# Reading a Nanobody Loop Against a DUF5659 Domain

The target is a DUF5659 domain-containing protein from Bacteria, possibly one domain of a longer chain, and the binder is a nanobody. Residues are numbered sequentially along each chain.

Target sequence: MENGDVGGKDIYRTKDLSEAAALTAKGAKLLRLEQEQNFYWFVFADKNSCEHSSNAYWAGELQVDAKEYATSIKTLKDRLFARR

Starting nanobody: QVQLQESGGGLVQAGGSLRLSCAASGRTSSIKSVGWFRQAPGKEREFVAAISWSGGSTKYVDSVKGRFTISRDNSKNTVYLEMNSLKPEDTAVYYCGADVFFDEGVIIAQLYDYWGQGTQVTVSS

The two are predicted to dock like this:
Amino acid sequence: MENGDVGGKDIYRTKDLSEAAALTAKGAKLLRLEQEQNFYWFVFADKNSCEHSSNAYWAGELQVDAKEYATSIKTLKDRLFARR
Amino acid sequence: QVQLQESGGGLVQAGGSLRLSCAASGRTSSIKSVGWFRQAPGKEREFVAAISWSGGSTKYVDSVKGRFTISRDNSKNTVYLEMNSLKPEDTAVYYCGADVFFDEGVIIAQLYDYWGQGTQVTVSS
């Protein structure tokens, strides 16, 4: 997968809005939302960087600027709401 | 900041009725809408019903229209889901969620900020 995908091998995705906001606040590039029947994937570039930040986030160890995180939450919620 | 507690689940025969309750506590003035979702084993949470806090407007998934009714009692900070004409396919853990951002019920679980722990509803044939 990591070496065999010409256009999408270097992506990270999550359905957790709080994790996605933390990644965004750390500067990860959100590429798109991918719709499933009951939820959306937040799809980010740079799988390895996102996995590192994600591991830190779930361990309670990720440091982010508070205002950046709050802004990211609002932005992601607005994007999901626009697709309702 | 907001705590939600579901109750009222149980075992019921097809055609029967149950009323679920979602009691809210904490910073309840921040609540904009409340939604009920359900999750069967091995599946994602799916939307059931939602109610706007200020306007009282309601939304339902098509499969429960005419059978389920969402309502609220603001004096008790409680939202109810009255479930009638229950079918085996309604079997699931039912969760209530609170949305503190949009003043209308939303059908996407990812937009809900707080969740209860769930209550089991089992409908036997």
């Amino acid at each position: 997968m990591e070496n065999g995908d010409v256009g999408g091998k270097d992506i990270y995705r999550t359905k957790d809005l709080s994790e996605a906001a933390a990644l965004t606040a750390k500067g990860a590039k959100l590429l798109r939302l991918e719709q499933e029947q009951n939820f959306y994937w937040f799809v980010f570039a740079d799988k390895n960087s996102c996995e590192h930040s994600s591991n830190a986030y779930w361990a309670g160890e990720l440091q982010v600027d508070a205002k950046e995180y709050a802004t990211s939450i609002k932005t992601l919620k607005d994007r999901l709401f626009a697709r309702r | 900041q907001v705590q939600l507690q579901e109750s009222g689940g149980g075992l019921v025969q097809a055609g029967g009725s149950l009323r679920l309750s979602c009691a809210a506590s904490g910073r309840t003035s921040s609540i904009k809408s409340v939604g009920w979702f359900r999750q069967a084993p091995g599946k994602e949470r799916e939307f059931v019903a939602a109610i706007s806090w200020s306007g009282g407007s309601t939304k339902y998934v098509d499969s429960v229209k005419g059978r389920f009714t969402i309502s609220r009692d603001n004096s008790k900070n409680t939202v109810y889901l009255e479930m009638n004409s229950l079918k085996p396919e309604d079997t699931a853990v039912y969760y209530c969620g609170a949305d503190v951002f949009f003043d209308e019920g939303v059908i996407i679980a990812q937009l809900y900020d707080y969740w209860g722990q769930g209550t089991q509803v089992t409908v036997s044939s």

Both the structures and the effects of each sequence change described here are computed by a structure prediction model, not measured in a laboratory.

## The aromatic pair at the start of CDR3

In the starting nanobody, F102 sits near the beginning of CDR3, the long loop that makes most of the contact. Its ring lies against K77 and F81, two residues on a helix of the target. The first design carries the replacement F102W, which trades one aromatic side chain for a larger one. Does more aromatic surface help here?

The model says no, and by a wide margin: F102W is predicted to bind far worse than the starting nanobody. It also no longer gives a dependable placement of the binder on the target, so there are no new contacts to read. Tryptophan is bulkier than phenylalanine, and the likely reason is that this spot has little room for the extra size. F102 stays.

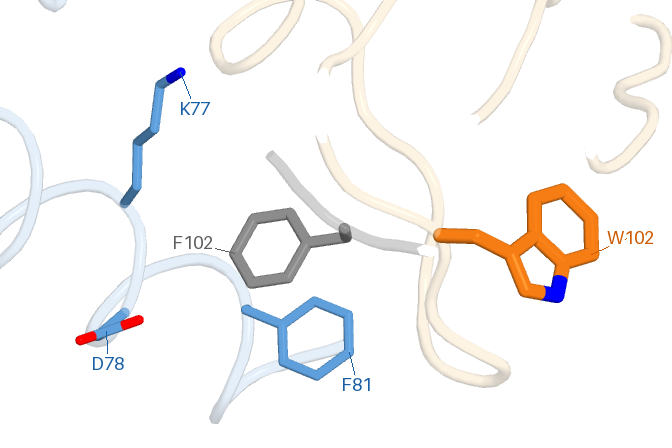
Close-up of F102W laid onto the earlier design's pose, with the old side chain in gray, the new one in orange and the target's K77, D78 and F81 in blue. Here and below, any dashes link polar atoms that lie close in one sampled model; a bond that most other predictions lack is treated as absent in the text.

Now take the same position in the other direction. F102I keeps the side chain hydrophobic but makes it smaller and removes the ring. If F102 matters only because it is greasy, isoleucine could stand in for it against K77 and F81. Can it?

Predicted binding is weaker, though the drop is not as large as with tryptophan. I102 still rests against the target's F81 but loses its contact with K77. A flat aromatic ring can lie against both a lysine chain and another ring, and isoleucine probably covers less of that surface. The starting nanobody remains the best design so far.

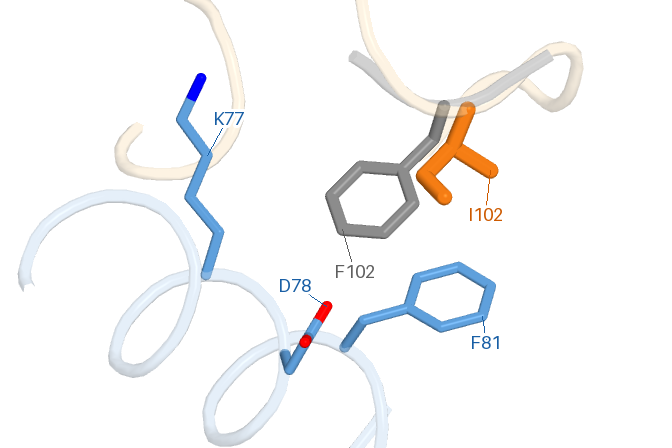
Close-up of F102I, with the target's K77, D78 and F81.

## The middle of CDR3, facing F81, R84 and N38

Further along CDR3, the binder's V106 leans on the target's F81. V106T swaps a hydrophobic side chain for one of similar size that carries a hydroxyl group. Against a phenylalanine, is that a sacrifice or an improvement?

A large predicted gain follows, and V106T is carried forward. Oddly, T106 itself does little in this model, making only a faint contact with the target's R84. The changes are around it: the binder's E104 now also lies against R84, and the backbones of F47, in the framework, and I107 each form a hydrogen bond with N38, in a target loop. The gain may come from the loop settling differently, since the contacts of T106 alone do not explain it.

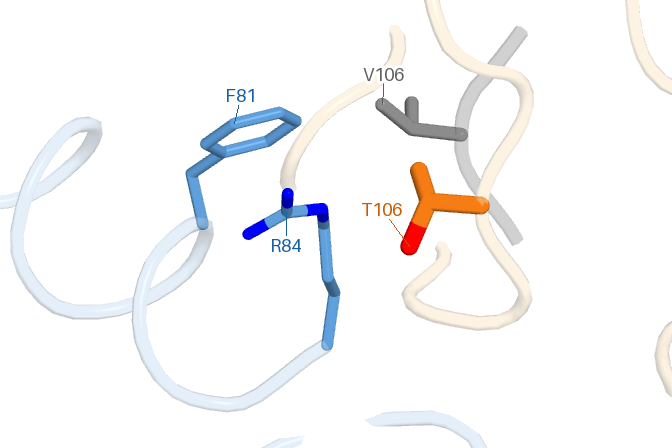
Close-up of V106T, with the target's F81 and R84.

Next door is I107, whose backbone hydrogen-bonds to the target's N38 in the best design so far. I107A cuts the side chain down to a single methyl group. Since the listed contact belongs to the backbone, what does the design lose, or gain, when most of the side chain goes?

By the model, it is more likely to bind, a plain step up, and I107A joins V106T in the best design so far. The backbone hydrogen bond to N38 is still there with A107. Meanwhile the neighbouring T106 now rests against both F81 and R84 of the target. One reading is that a smaller side chain at 107 lets the loop sit closer.

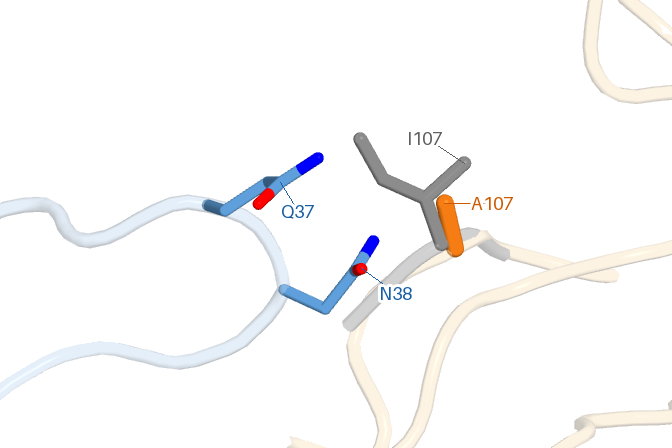
Close-up of I107A, with the target's Q37 and N38.

The surroundings of F102 have now changed, so F102I can be asked again. In the best design so far, F102 still touches the target's K77 and F81. Does isoleucine fare any differently beside T106 and A107?

It fares differently, but not for the better: predicted affinity falls sharply, more than it did in the starting nanobody. Again I102 keeps F81 and loses K77. This time the loss spreads, as the binder's F101 lets go of K74 and T106 lets go of both F81 and R84. The aromatic ring seems to help hold its neighbours in place, so F102 is kept.

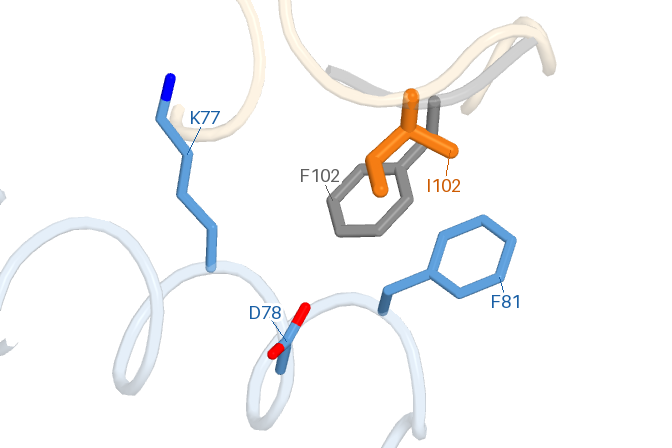
Close-up of F102I in the design that carries V106T and I107A, with the target's K77, D78 and F81.

Return to position 107, where A107 offers its backbone to the target's N38. A107D adds a negatively charged side chain beside an uncharged, polar asparagine. Would the added charge find a partner?

It finds no lasting one, yet predicted binding is about the same. D107 makes no steady contact with the target, and the backbone hydrogen bonds from positions 107 and 109 to N38 both disappear. On paper that looks like a loss, and the contacts do not explain why the model sees none. With nothing gained, A107 stays.

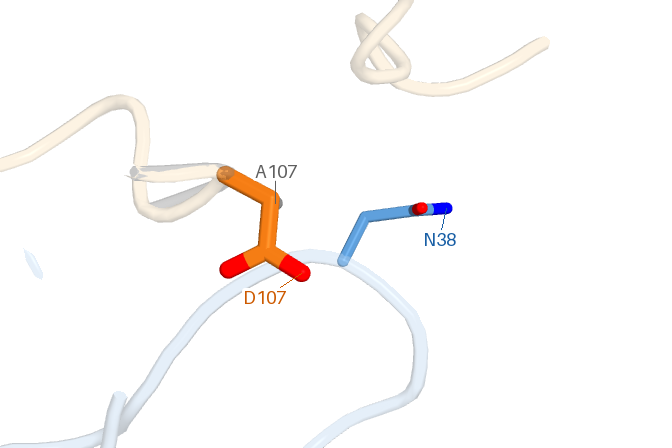
Close-up of A107D, with the target's N38.

I108 is the next residue in the loop, and it reaches three parts of the target: Y40 on a strand, L80 on the helix and R84 in a loop. I108T gives up some hydrophobic bulk for a hydroxyl group. The swap from a branched hydrophobic residue to threonine has already been tried at 106, so does the same exchange suit 108?

Here the model predicts a loss, a plain one. T108 still touches Y40 but no longer reaches L80 or R84. Threonine is smaller and more polar than isoleucine, which probably makes it a poorer match for a leucine. The best design so far keeps I108.

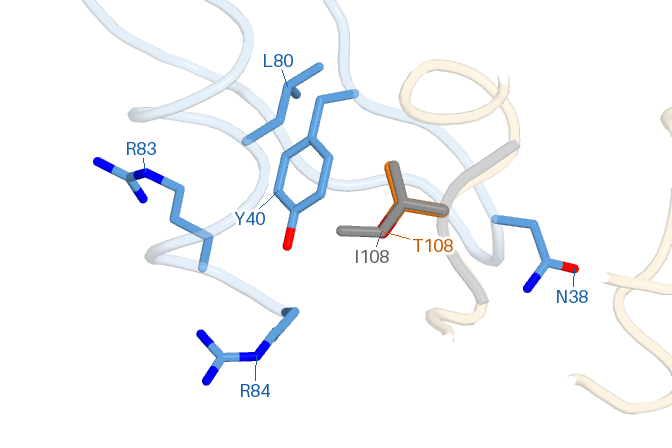
Close-up of I108T, with the target's N38, Y40, L80, R83 and R84.

## The later part of CDR3, from N38 to the helix

L111 lies against three helix residues of the target: K77, L80 and F81. L111F replaces it with a larger, aromatic side chain, of the kind already found at F101 and F102. Can this part of the interface take another ring?

F111 is predicted to bind far worse, and the model gives no trustworthy placement for the complex. Without one, the contacts cannot say what went wrong. The extra size of phenylalanine is the simplest suspect, and L111 is retained.

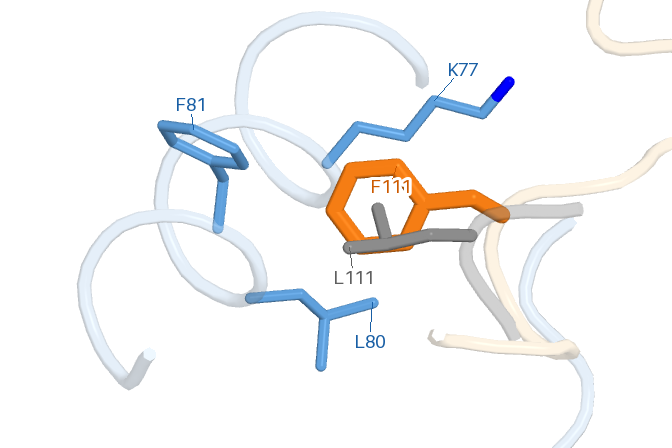
Close-up of L111F, with the target's K77, L80 and F81.

The binder's A109 pairs with the target's N38 through a hydrogen bond between the two backbones, while its small side chain adds no contact of its own. A109L keeps the residue hydrophobic and makes it much larger. Is there target surface for it to cover, or only a risk of crowding?

There is surface to cover. Predicted affinity rises, a clear gain, and A109L is carried forward alongside V106T and I107A. L109 keeps the backbone pairing and adds side-chain contact with N38 and F39 in the target's loop. The extra hydrophobic surface against F39 is the likely source of the improvement.

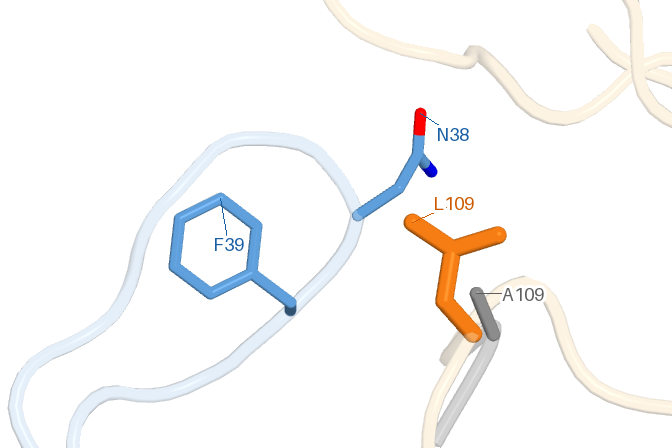
Close-up of A109L, with the target's N38 and F39.

With L109 beside it, I108 still touches the target's Y40, L80 and R84. I108A shrinks it further than threonine did, while leaving it nonpolar. If avoiding polarity is enough, alanine should do well. Does it?

It does not: this design is far less likely to bind, by the model. A108 makes only slight contact with N38 and Y40, and the reach to L80 and R84 is gone. Being nonpolar is apparently not enough without the size to fill the space, so I108 stays.

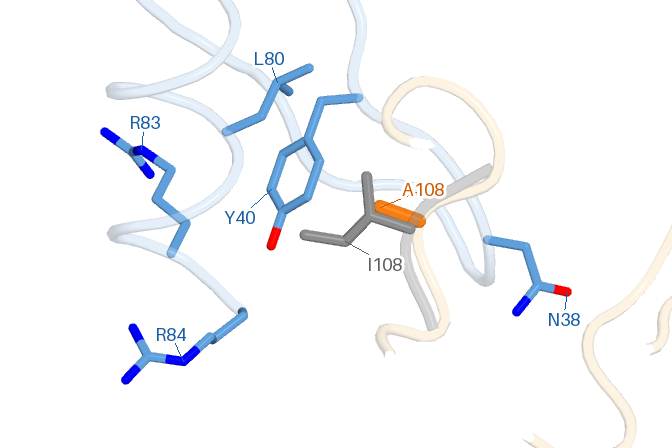
Close-up of I108A, with the target's N38, Y40, L80, R83 and R84.

Near the end of CDR3, D113 forms a salt bridge with the target's K77. D113I exchanges that charge for a hydrophobic side chain. Could greasy contact make up for the lost ionic one?

The model predicts weaker binding, by a plain margin. I113 only grazes K77, and the binder's F101 also loses its contact with K74. A negative charge suits a lysine in a way isoleucine cannot, which is the likely reason D113 remains in the best design so far.

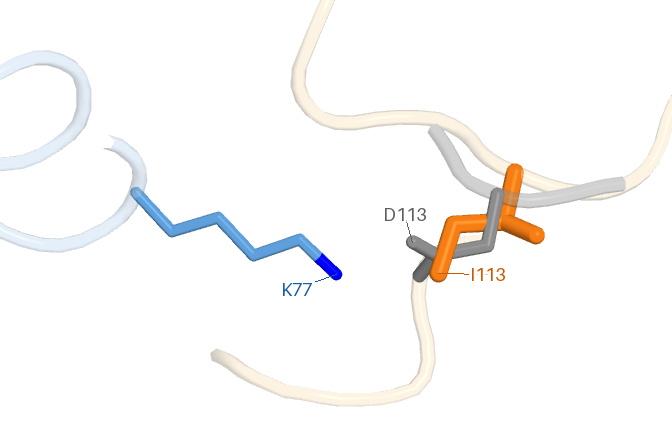
Close-up of D113I, with the target's K77.

L111 comes up again, still resting on the target's K77, L80 and F81. L111V is a much gentler change than phenylalanine, since valine is hydrophobic and only slightly smaller than leucine. How much can one carbon matter?

A great deal, it seems: there is a large predicted loss. V111 no longer makes side-chain contact with the three helix residues, and a backbone hydrogen bond to K77 appears instead. T106 also loses its hold on F81 and R84. Valine is probably too short to fill the space that leucine fills. L111 stays.

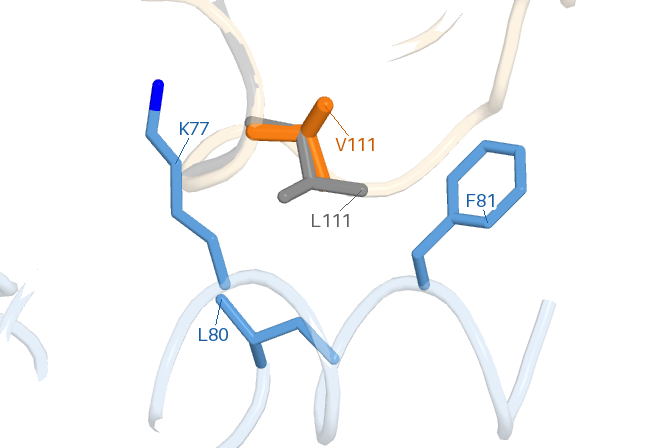
Close-up of L111V, with the target's K77, L80 and F81.

## Back along the loop, from F101 to I108

F101 lies across two lysines of the target's helix, K74 and K77. F101E puts a negative charge where the ring was, facing two positive ones. Is charge a better answer to lysines than an aromatic ring?

Neither comes out ahead, and predicted binding is essentially unchanged. E101 touches K77 but not K74, and the model shows no salt bridge. Perhaps the attraction between opposite charges roughly offsets the lost ring contact. F101 is kept.

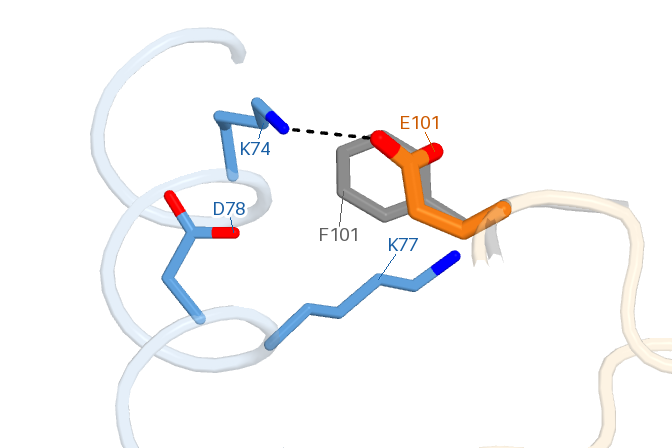
Close-up of F101E, with the target's K74, K77 and D78.

At F102, still against the target's K77 and F81, one more aromatic residue can be tried. F102Y keeps the ring and adds a hydroxyl group, which could form hydrogen bonds. Does this polar addition pay?

The hydrogen bonds do form, but predicted affinity stays level. Y102 retains contact with K77 and F81, and its side chain bonds to the backbone of K77 and D78 and to D78 itself. These bonds may simply replace ones the same groups would otherwise make with water. F102 remains.

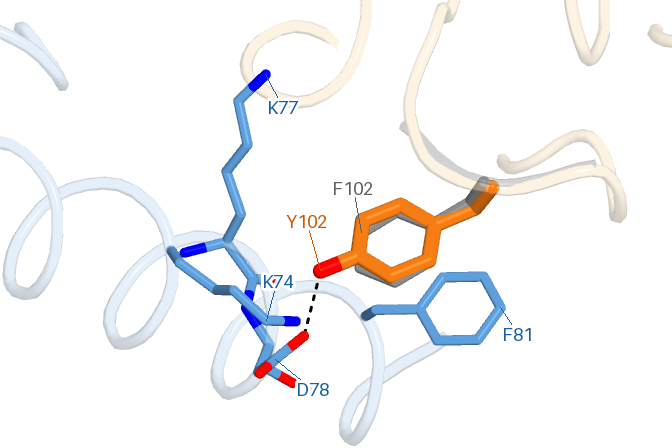
Close-up of F102Y, with the target's K74, K77, D78 and F81.

The binder's E104 both rests on the target's F81 and R84 and forms a salt bridge with R84. E104I removes the charge but offers more hydrophobic surface. What is that salt bridge worth?

Little, according to the model, which rates the two designs about equal. I104 stays against F81 and loses R84 altogether. Its hydrophobic side chain suits a phenylalanine, which may compensate for the missing charge pair. E104 is left in place.

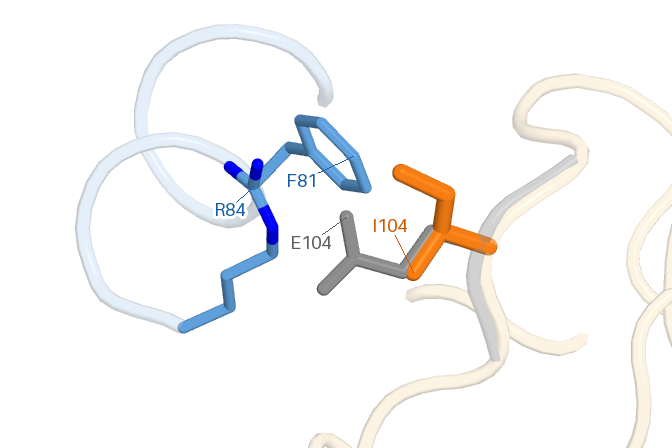
Close-up of E104I, with the target's F81 and R84.

Finally, I108, with its contacts to Y40, L80 and R84 of the target, meets a long, positively charged side chain in I108R. Arginine has the length that alanine and threonine lack. Does length rescue this position?

Predicted binding is far weaker. R108 keeps Y40, and its side chain hydrogen-bonds to the backbone of R83, while the binder's Q110 gains contact with L80. Against that, position 108 loses L80 and R84, and T106 loses F81. A positive charge near the target's own arginines is a likely problem, so I108 is retained.

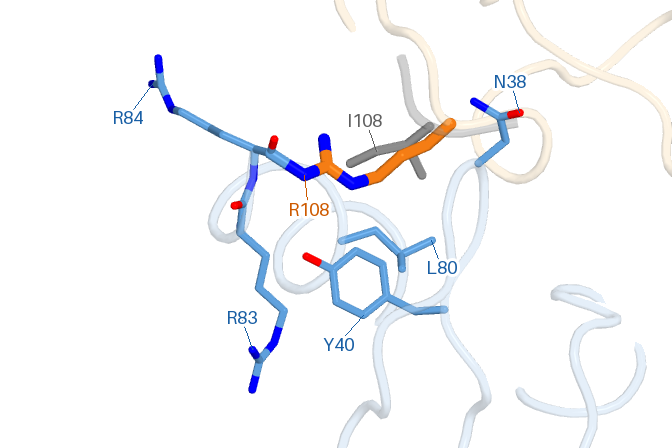
Close-up of I108R, with the target's N38, Y40, L80, R83 and R84.

The overall best design therefore carries three replacements, V106T + I107A + A109L, and is predicted to bind far better than the starting nanobody.

Final nanobody: QVQLQESGGGLVQAGGSLRLSCAASGRTSSIKSVGWFRQAPGKEREFVAAISWSGGSTKYVDSVKGRFTISRDNSKNTVYLEMNSLKPEDTAVYYCGADVFFDEGTAILQLYDYWGQGTQVTVSS

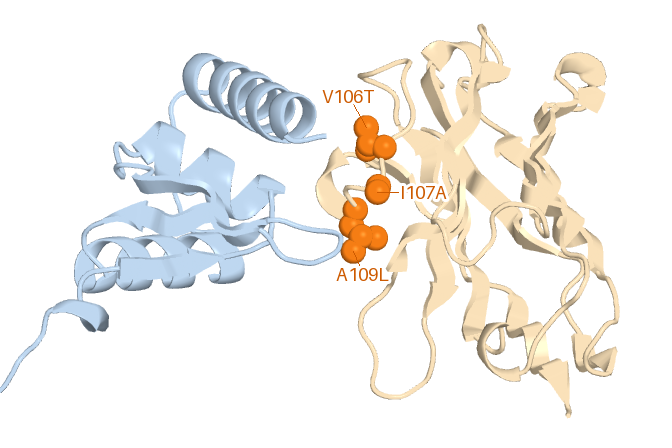
The whole final complex, with the target in pale blue, the binder in pale orange and the side chains that differ from the start shown as orange spheres.

## What this target wants from a binder

The predictions favor a CDR3 that fits hydrophobic side chains closely against the target's helix, around K77, L80 and F81. Position 111 is the strictest: leucine is preferred, and both a larger phenylalanine and a smaller valine cost a lot. Position 108 wants isoleucine, because threonine, alanine and arginine all lose L80 and R84. Position 102 wants a ring of moderate size. Phenylalanine and tyrosine do equally well, while tryptophan and isoleucine do worse.

Facing the target's N38 and F39, leucine at 109 is favored over alanine, and a small residue at 107 over isoleucine, with aspartate there no better or worse than alanine. Threonine beats valine at 106, though the contacts leave the reason uncertain. At 113, the aspartate that pairs with K77 is worth keeping.

Not every contact carries weight. Positions 101 and 104 tolerate a change between charged and hydrophobic side chains, even when a salt bridge is lost. Q110, whose side chain hydrogen-bonds to the backbone of the target's K15 and Y40, is never varied, so its importance remains open.

What the predictions warn against is oversized rings at 102 and 111, undersized side chains at 108 and 111, and positive charge at 108. They also caution against counting hydrogen bonds as gains in themselves: F102Y adds several without any predicted benefit.